User: What chemical problem does this site on methylaspartate mutase subunit S pose for a 70-residue minibinder?

Target: MTNIVRPARKFIVSSVSSDAHMWNLVFLQLLLEEHGGEVRNLGACVPDQVIIDECRKARPDVLVLSTVNGHGHIDGLRLIKKIRSEPDLKDLRVVIGGKLGVRGAENVQFIEGLAEGGFDGVFESEGGLRNFQEFLGLSGRPAPRALPRPRPPVRVPGTEAPAAREAGEDREAMGVRVAREAREAYEAHKAREAHEDRMAEALA

Starting binder: SSADDEYSDEYLEERVEELKKAVEESLPDEGLKEEAKELMKQILEAEKNSKSPREGYDSAREILKEFVDF

Structure prediction before any mutation:
């Protein structure tokens, strides 16, 4: 018998539709964190490509989608087809829950369609939360977790090294890396502003 | 029993504030407005009646669970 502390599972939590039920996503985040999960919450009204890009960046163990507006079978199928067509994400574990349709018999068809589309788990609203927890193995006692750290003290500028600083990097190489990272962040910001301006003009 | 099982008061308060922000973001949506108002009303009342940040968090979490449809 081995009592090794397992690494935290990484989750992305997001909505797949124009559904703005942010509190569903917050509850899922709290639930997963209480069981030792590491959660990145993307929020509501997230475009498919943003979800895909975040999955590539964060490399989660599970993508958790929540939707309650009755369009989940349409929005979910669209997204999962894109995910499964991406070579680097085709094996990503993806689940969806919430109010997927409006009636019992139709819900069965939607559940089957979503599963055939590539979801690893499909959970309807009634009893869905319990089934979700069982699917992820959360019904048992959670793994031990550290208490939240105290707020950091006011820091004296310029004297602390990052804990994750790469070994062997000298001051000059670190300065070049920091400058490159700052430039890349600035360029990404400018690109996002230009995209948002084009979207605003298109909608005017 | 163990101190390792407790969140700090600051953490619990921050989580309740994050929840309230999420509910506030839904208030402009006409389809969610009435549900968001009722949820916010219940969270604020529970927070007001709480004797501690732990009680406030526990109450808000239980209220939220009743509004979640997953």
């Amino acid at each position: 018998m081995t009592n090794i502390v397992r690494p935290a599972r990484k989750f992305i939590v997001s909505s797949v539709s124009s559904d703005a039920h942010m509190w569903n996503l917050v509850f899922l985040q709290l639930l997963l964190e209480e069981h030792g999960g590491e959660v990145r919450n993307l929020g509501a009204c997230v475009p498919d490509q943003v979800i895909i890009d975040e999955c590539r960046k964060a490399r989660p163990d599970v993508l958790v989608l929540s939707t309650v507006n009755g369009h989940g079978h349409i929005d979910g199928l669209r997204l999962i087809k894109k995910i499964r067509s991406e070579p680097d994400l085709k094996d990503l574990r993806v689940v969806i829950g919430g109010k997927l349709g409006v009636r019992g018999a139709e819900n069965v068809q939607f559940i089957e369609g979503l599963a055939e589309g590539g979801f690893d788990g499909v959970f309807e609203s009634e009893g869905g939360l319990r089934n979700f927890q069982e699917f992820l193995g959360l019904s048992g006692r959670p793994a031990p977790r550290a208490l939240p750290r105290p707020r950091p003290p006011v820091r004296v500028p310029g004297t602390e090294a990052p804990a994750a600083r790469e070994a062997g990097e000298d001051r000059e190489a670190m300065g070049v890396r920091v400058a490159r990272e700052a430039r890349e962040a600035y360029e990404a910001h400018k690109a996002r502003e230009a995209h948002e301006d084009r979207m605003a003009e298109a909608l005017a | 029993s163990s101190a390792d099982d407790e969140y700090s008061d600051e953490y619990l308060e921050e989580r309740v504030e994050e929840l309230k922000k999420a509910v506030e973001e839904s208030l402009p949506d006409e389809g969610l407005k009435e549900e968001a108002k009722e949820l916010m009303k219940q969270i604020l009342e529970a927070e007001k009646n709480s004797k501690s940040p732990r009680e406030g968090y526990d109450s808000a979490r239980e209220i939220l669970k009743e509004f979640v449809d997953f």

Reply: The binder must cover a hydrophobic helix face while accommodating the charges beside it. The target presents Met22, Trp23, Val26, Phe27 and Leu30, followed by acidic Glu33 and Glu34. Three binder helices meet this surface, and the binder's terminal Phe70 reaches a neighbouring hydrophobic pocket. All structures and outcomes here are computed, not measured. Each step changes the reference, meaning the best binder so far.

User: Does Ser26Asp/Asp29Arg bring about stronger binding than the starting design?

Reply: No, predicted binding weakens greatly. Binder Ser26, in the first helix, rests against target Trp23. Aspartate also reaches target His21 and Met22, and hydrogen-bonds to the backbone of Met22 and Trp23. In the binder's loop, Asp29 has no steady partner, whereas arginine bonds to the backbone of target Ala20. These added contacts do not explain the loss.

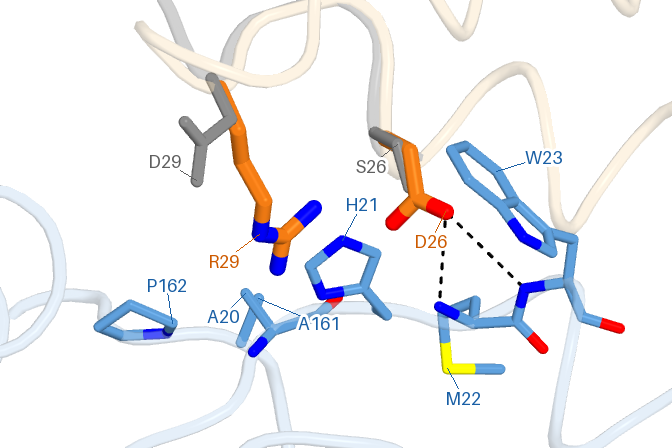
Ser26Asp/Asp29Arg near target Ala20 to Trp23, with the old binder overlaid on the new pose, old side chains gray, new ones orange and target residues blue. The close-ups each come from a single predicted structure, whose polar contacts are dashed; the text goes by what most predictions agree on, which may be fewer bonds.

User: How would you characterise the impact of Glu10Trp/Tyr57Met/Asp69Ile on the bound state?

Reply: The modelled bound state is strongly destabilised. Binder position 10 has no lasting contact either way. In the third helix, Tyr57Met trades a hydrogen bond to target Glu34 for contact with Leu30. In the tail, Asp69Ile replaces glancing contacts with one to target Ser125. The binder shifts, and no single change can be blamed.

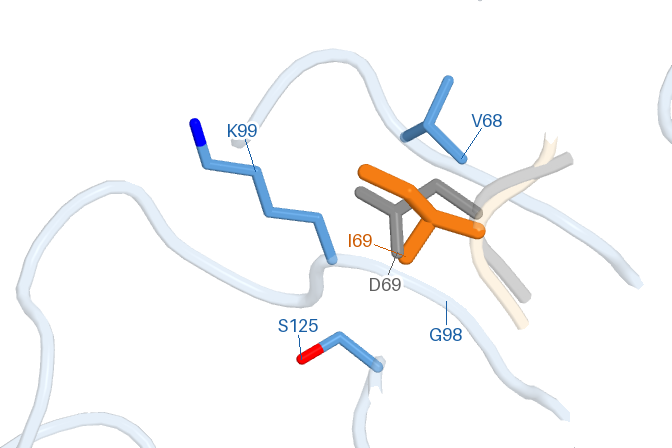
Asp69Ile near target Val68, Gly98, Lys99 and Ser125.

User: Explain whether Ala22Trp/Ser26Met/Tyr57Trp gains or loses affinity compared with the reference.

Reply: It loses a great deal of predicted affinity. Binder Ala22, Ser26 and Tyr57 meet target Met22, Trp23 and Glu34 respectively, but the variant cannot be placed reliably. Crowding by the larger side chains is only a plausible guess.

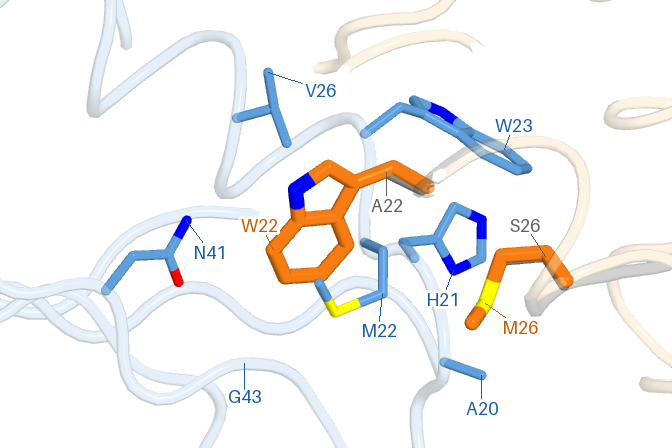
Ala22Trp/Ser26Met laid onto the earlier pose, near target Met22, Trp23 and Val26.

User: What is your best estimate of whether Ser26Asp alone strengthens, weakens or preserves binding?

Reply: It weakens binding sharply, by this prediction. The serine's contact with target Trp23 gives way to no dependable arrangement. Aspartate is thus damaging by itself, which leaves the effect of Asp29Arg in the first step open.

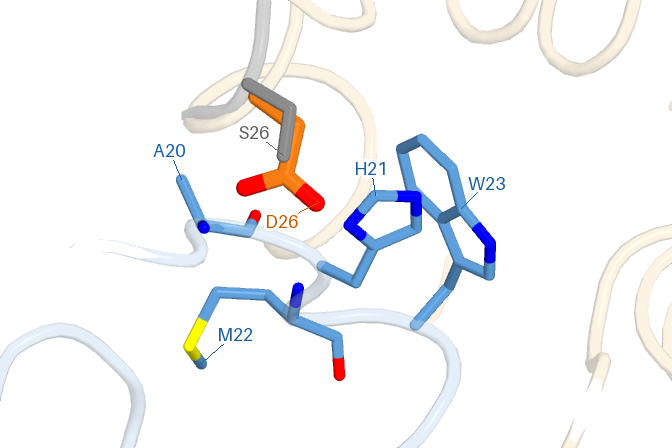
Ser26Asp laid onto the earlier pose, beside target Ala20 to Trp23.

User: Does Ser26Tyr give stronger binding than the reference?

Reply: No, computed binding is far weaker. Tyrosine touches target Met22 as well as Trp23, but the binder moves, separating its Ala22 from target Met22 and its Leu32 from target His21. Since a neutral ring and a charged aspartate both fare badly, limited room seems a likely cause.

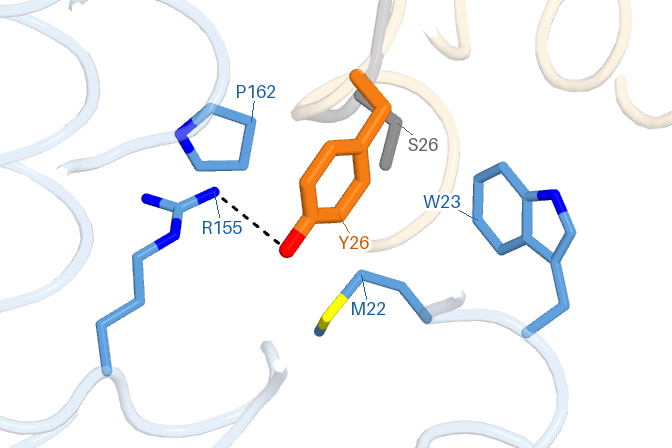
Ser26Tyr near target Met22 and Trp23, with the old binder overlaid on the new pose.

User: What impact does Glu18Leu/Asp29Arg have on the bound state?

Reply: The bound state is predicted to be stabilised, and this becomes the reference. Neither original acid has a steady target partner. Now binder Leu18, in the first helix, lies against target Val26, and binder Arg29 against target Ala20. Leucine plausibly extends the hydrophobic face, though neither change is tested alone.

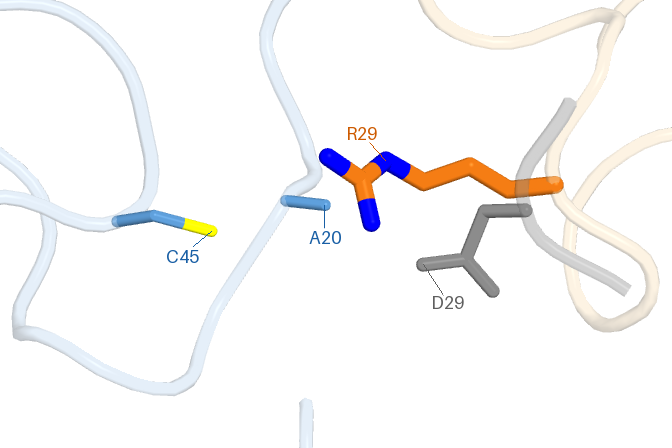
Asp29Arg with target Ala20 and Cys45.

User: On this new reference, does Ser26Asp gain or lose affinity?

Reply: It loses heavily in predicted affinity. Where serine simply touches target Trp23, aspartate hydrogen-bonds to the backbone of Met22 and Trp23, and the binder shifts. Those bonds may not repay the cost of fitting a larger, charged group into a tight spot away from water.

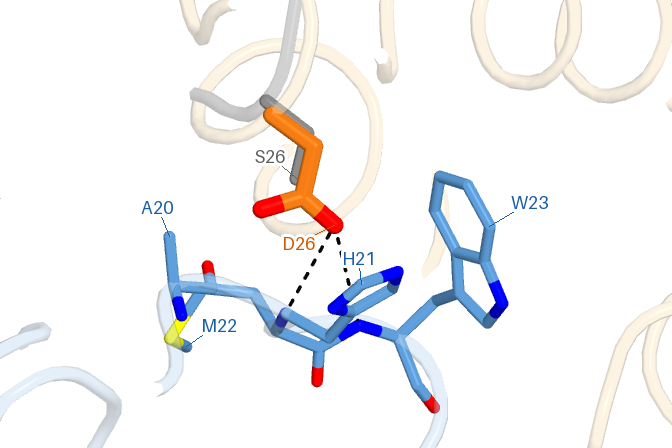
Ser26Asp beside target Met22 and Trp23, with the old binder superimposed on the new pose.

User: Would you estimate that Asp5Glu/Phe70Gln strengthens, weakens or preserves binding?

Reply: It weakens it greatly, by this computed estimate. Binder position 5 has no steady contact in either form. Binder Phe70 nestles among target Leu28, Val64, Ser66, Gly97, Leu129 and Phe132, with a backbone hydrogen bond to Leu129. Glutamine merely grazes target Lys99 and Ser125, and the binder moves. Vacating a hydrophobic pocket is the likelier cause, although the changes come together.

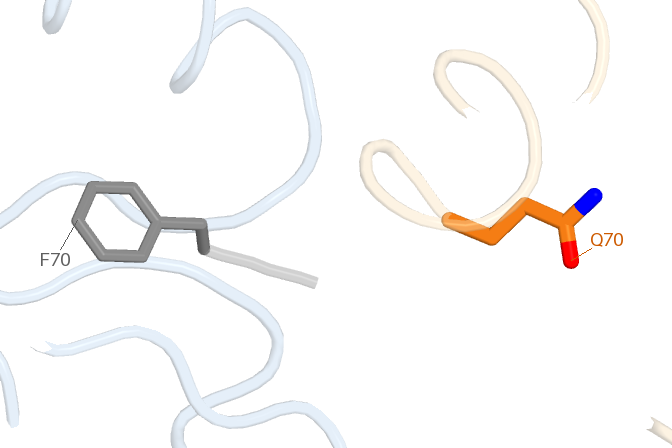
Phe70Gln, with the old binder overlaid on the new pose and no target residue near enough to draw.

User: Does Tyr7Asn/Leu18Trp/Arg29Tyr bring about stronger binding?

Reply: No; predicted binding roughly matches the reference, which is retained. Tyr7Asn, in the binder's opening loop, gives up a hydrogen bond to the backbone of target Glu33. Binder Trp18 keeps target Val26 and adds Gln29, Leu30 and the proline-rich stretch from Pro150 to Pro153. Binder Tyr29 keeps target Ala20 and adds Met174. As the pose shifts, however, binder Leu19 and Ala22 lose hydrophobic contacts, so gains and losses may cancel.

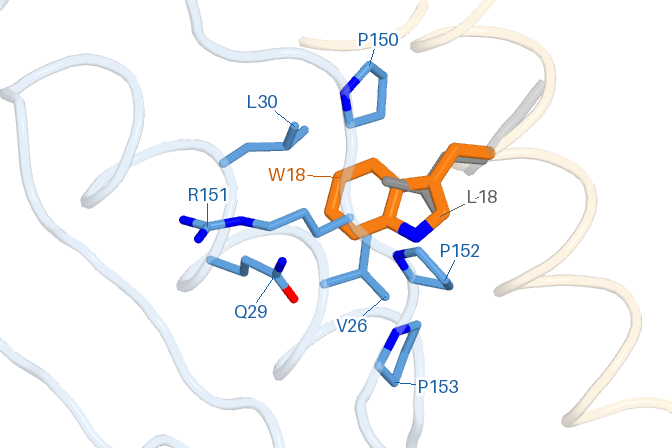
Leu18Trp near target Val26, Leu30 and Pro150 to Pro153, with the old binder overlaid on the new pose.

User: How does Val23Phe/Glu35Tyr/Lys65Gly affect the bound state?

Reply: It is severely destabilised in the prediction. Binder Val23 and second-helix Glu35 flank target Trp23, while binder Lys65 lies against target Phe27. The variant has no trustworthy placement. The new rings might crowd the tryptophan, and glycine might loosen the third helix.

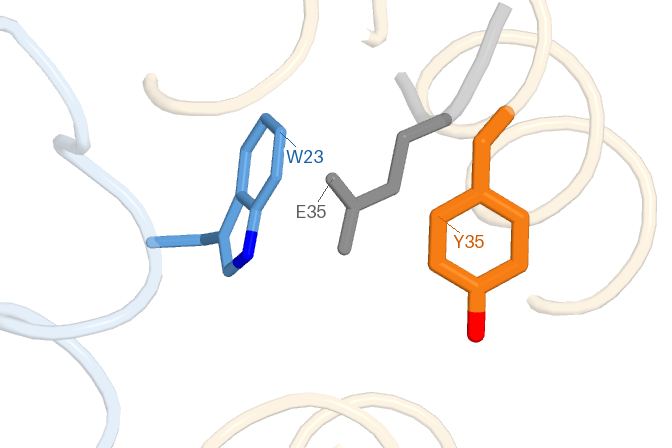
Glu35Tyr laid onto the earlier pose, beside target Trp23.

User: Explain whether Tyr7Phe/Arg29Gln/Tyr57Asn gains or loses affinity.

Reply: Its expected affinity falls steeply. In the reference, binder Tyr7 hydrogen-bonds to the backbone of target Glu33, binder Arg29 touches target Ala20, and binder Tyr57 meets target Leu30 and bonds to Glu34. Phenylalanine lacks the hydroxyl and asparagine has less reach, but without a reliable pose the cause stays uncertain.

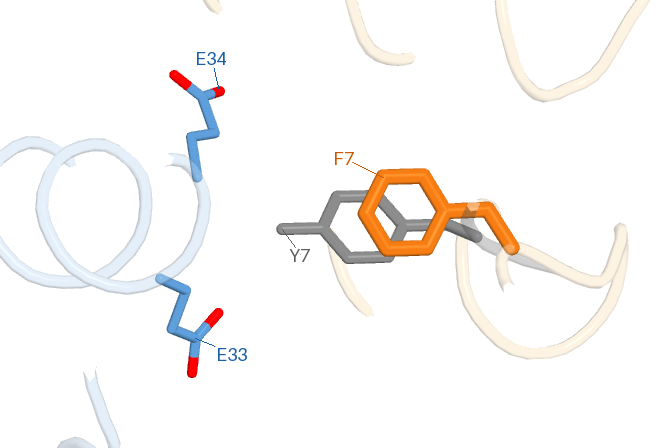
Tyr7Phe laid onto the earlier pose, near target Glu33 and Glu34.

User: Could you estimate whether Leu64Val strengthens, weakens or preserves binding?

Reply: It strengthens binding, by this prediction, and joins the reference. Both side chains contact target Trp23 and Phe27 from the third helix. With valine the binder resettles, bringing its Arg15, Leu18 and Leu19 against target Pro150, Pro152 and Leu30 respectively, while its Tyr7 and Tyr11 lose hydrogen bonds to target Glu33. The shorter side chain may allow a better fit elsewhere.

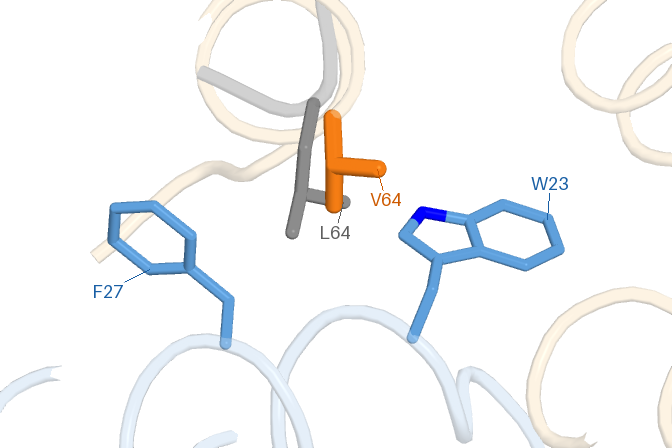
Leu64Val against target Trp23 and Phe27, with the old binder overlaid on the new pose.

User: Does Ala22Thr/Glu25Asp/Phe67Ile result in stronger binding?

Reply: No, modelled binding weakens. Binder Thr22 keeps alanine's contacts with target Met22, Trp23 and Val26, while Glu25Asp removes a faint touch on Met22. Phe67Ile exchanges a backbone hydrogen bond to target Trp23 for packing against it, and binder Arg29 leaves target Ala20. A hydroxyl among hydrophobic neighbours could be costly, but its effect is not isolated.

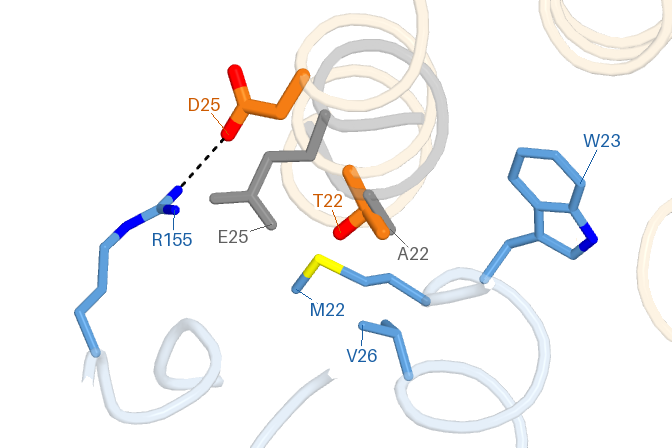
Ala22Thr/Glu25Asp near target Met22, Trp23, Val26 and Arg155.

User: With valine now at binder position 64, how would you characterise the impact of Ser26Asp?

Reply: The predicted bound state is again strongly destabilised. Aspartate keeps serine's contact with target Trp23, bonds to its backbone and touches Met22. The binder shifts, and its Leu18, Ala22 and Arg29 lose target Pro152, Met22 and Ala20 respectively. This again suggests that position 26 has little space to spare.

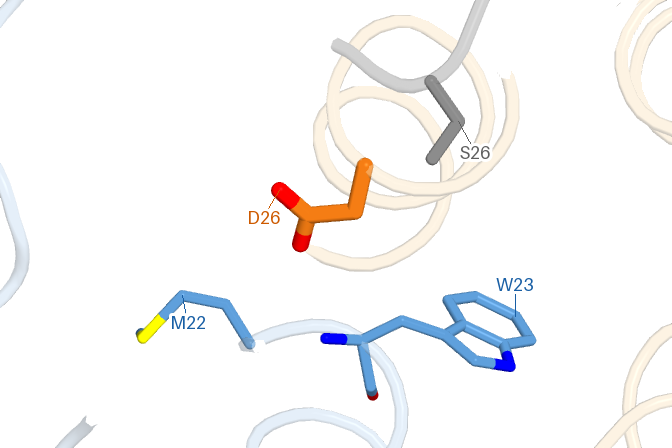
Ser26Asp with target Met22 and Trp23, the old binder laid onto the new pose.

User: Does Tyr11Leu/Gly31Asp/Asp69Glu gain or lose affinity compared with the reference?

Reply: It gains predicted affinity and becomes the reference. In the first helix, binder Leu11 keeps tyrosine's contacts with target Leu147 and Pro150 and adds Arg149. Binder Gly31, in a loop, only brushes target Arg171, whereas aspartate forms a salt bridge with it. Asp69Glu moves a tail contact from target Val68 to Ser125, and binder Phe70 gains a backbone hydrogen bond with target Gly128. Any of these could contribute.

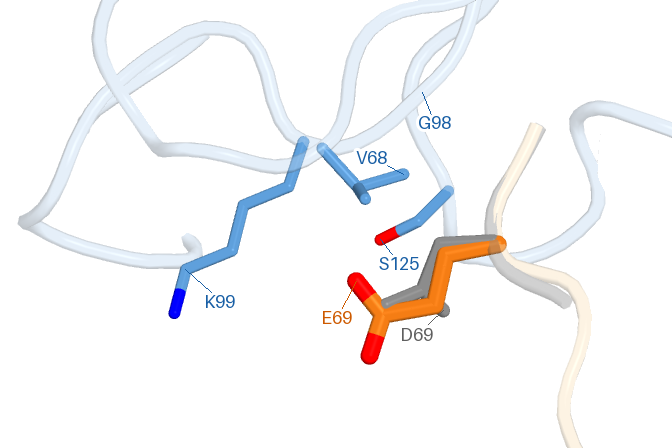
Asp69Glu near target Val68, Gly98, Lys99 and Ser125.

User: Which design is best overall?

Reply: The one carrying Tyr11Leu/Glu18Leu/Asp29Arg/Gly31Asp/Leu64Val/Asp69Glu. It is predicted to bind far better than the start, with a confidently modelled interface.

Final binder: SSADDEYSDELLEERVELLKKAVEESLPREDLKEEAKELMKQILEAEKNSKSPREGYDSAREIVKEFVEF

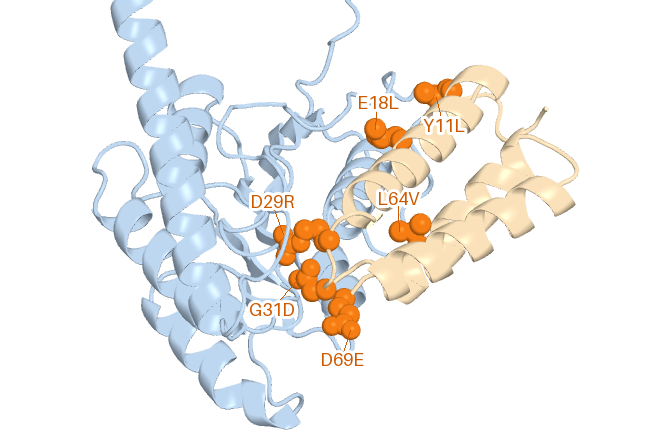
The whole final complex, with the target pale blue, the binder pale orange and side chains that differ from the start as orange spheres.

User: What does this target want from a binder?

Reply: The predictions favor a snug, largely hydrophobic cradle for target Trp23 and Phe27, built from binder Ala22, Val23, Ala36, Leu39, Val64 and Val68. Binder position 26 does best as a small serine, and position 64 does better as valine than leucine. Leucines at binder positions 18 and 19 cover target Val26, and the binder's aromatic Phe70 fills the pocket beside target Leu129 and Phe132.

Around the rim, the favored design pairs charges: binder Arg15 and Arg61 with target Glu33 and Glu34, binder Glu10 and Glu14 with target Arg149, and binder Glu25 and Asp31 with target Arg155 and Arg171.

The predictions argue most clearly against aspartate or tyrosine at binder position 26, even when contacts multiply. Less certainly, because those changes come in groups, they discourage adding bulk around target Trp23, replacing binder Tyr57, or making binder position 70 polar.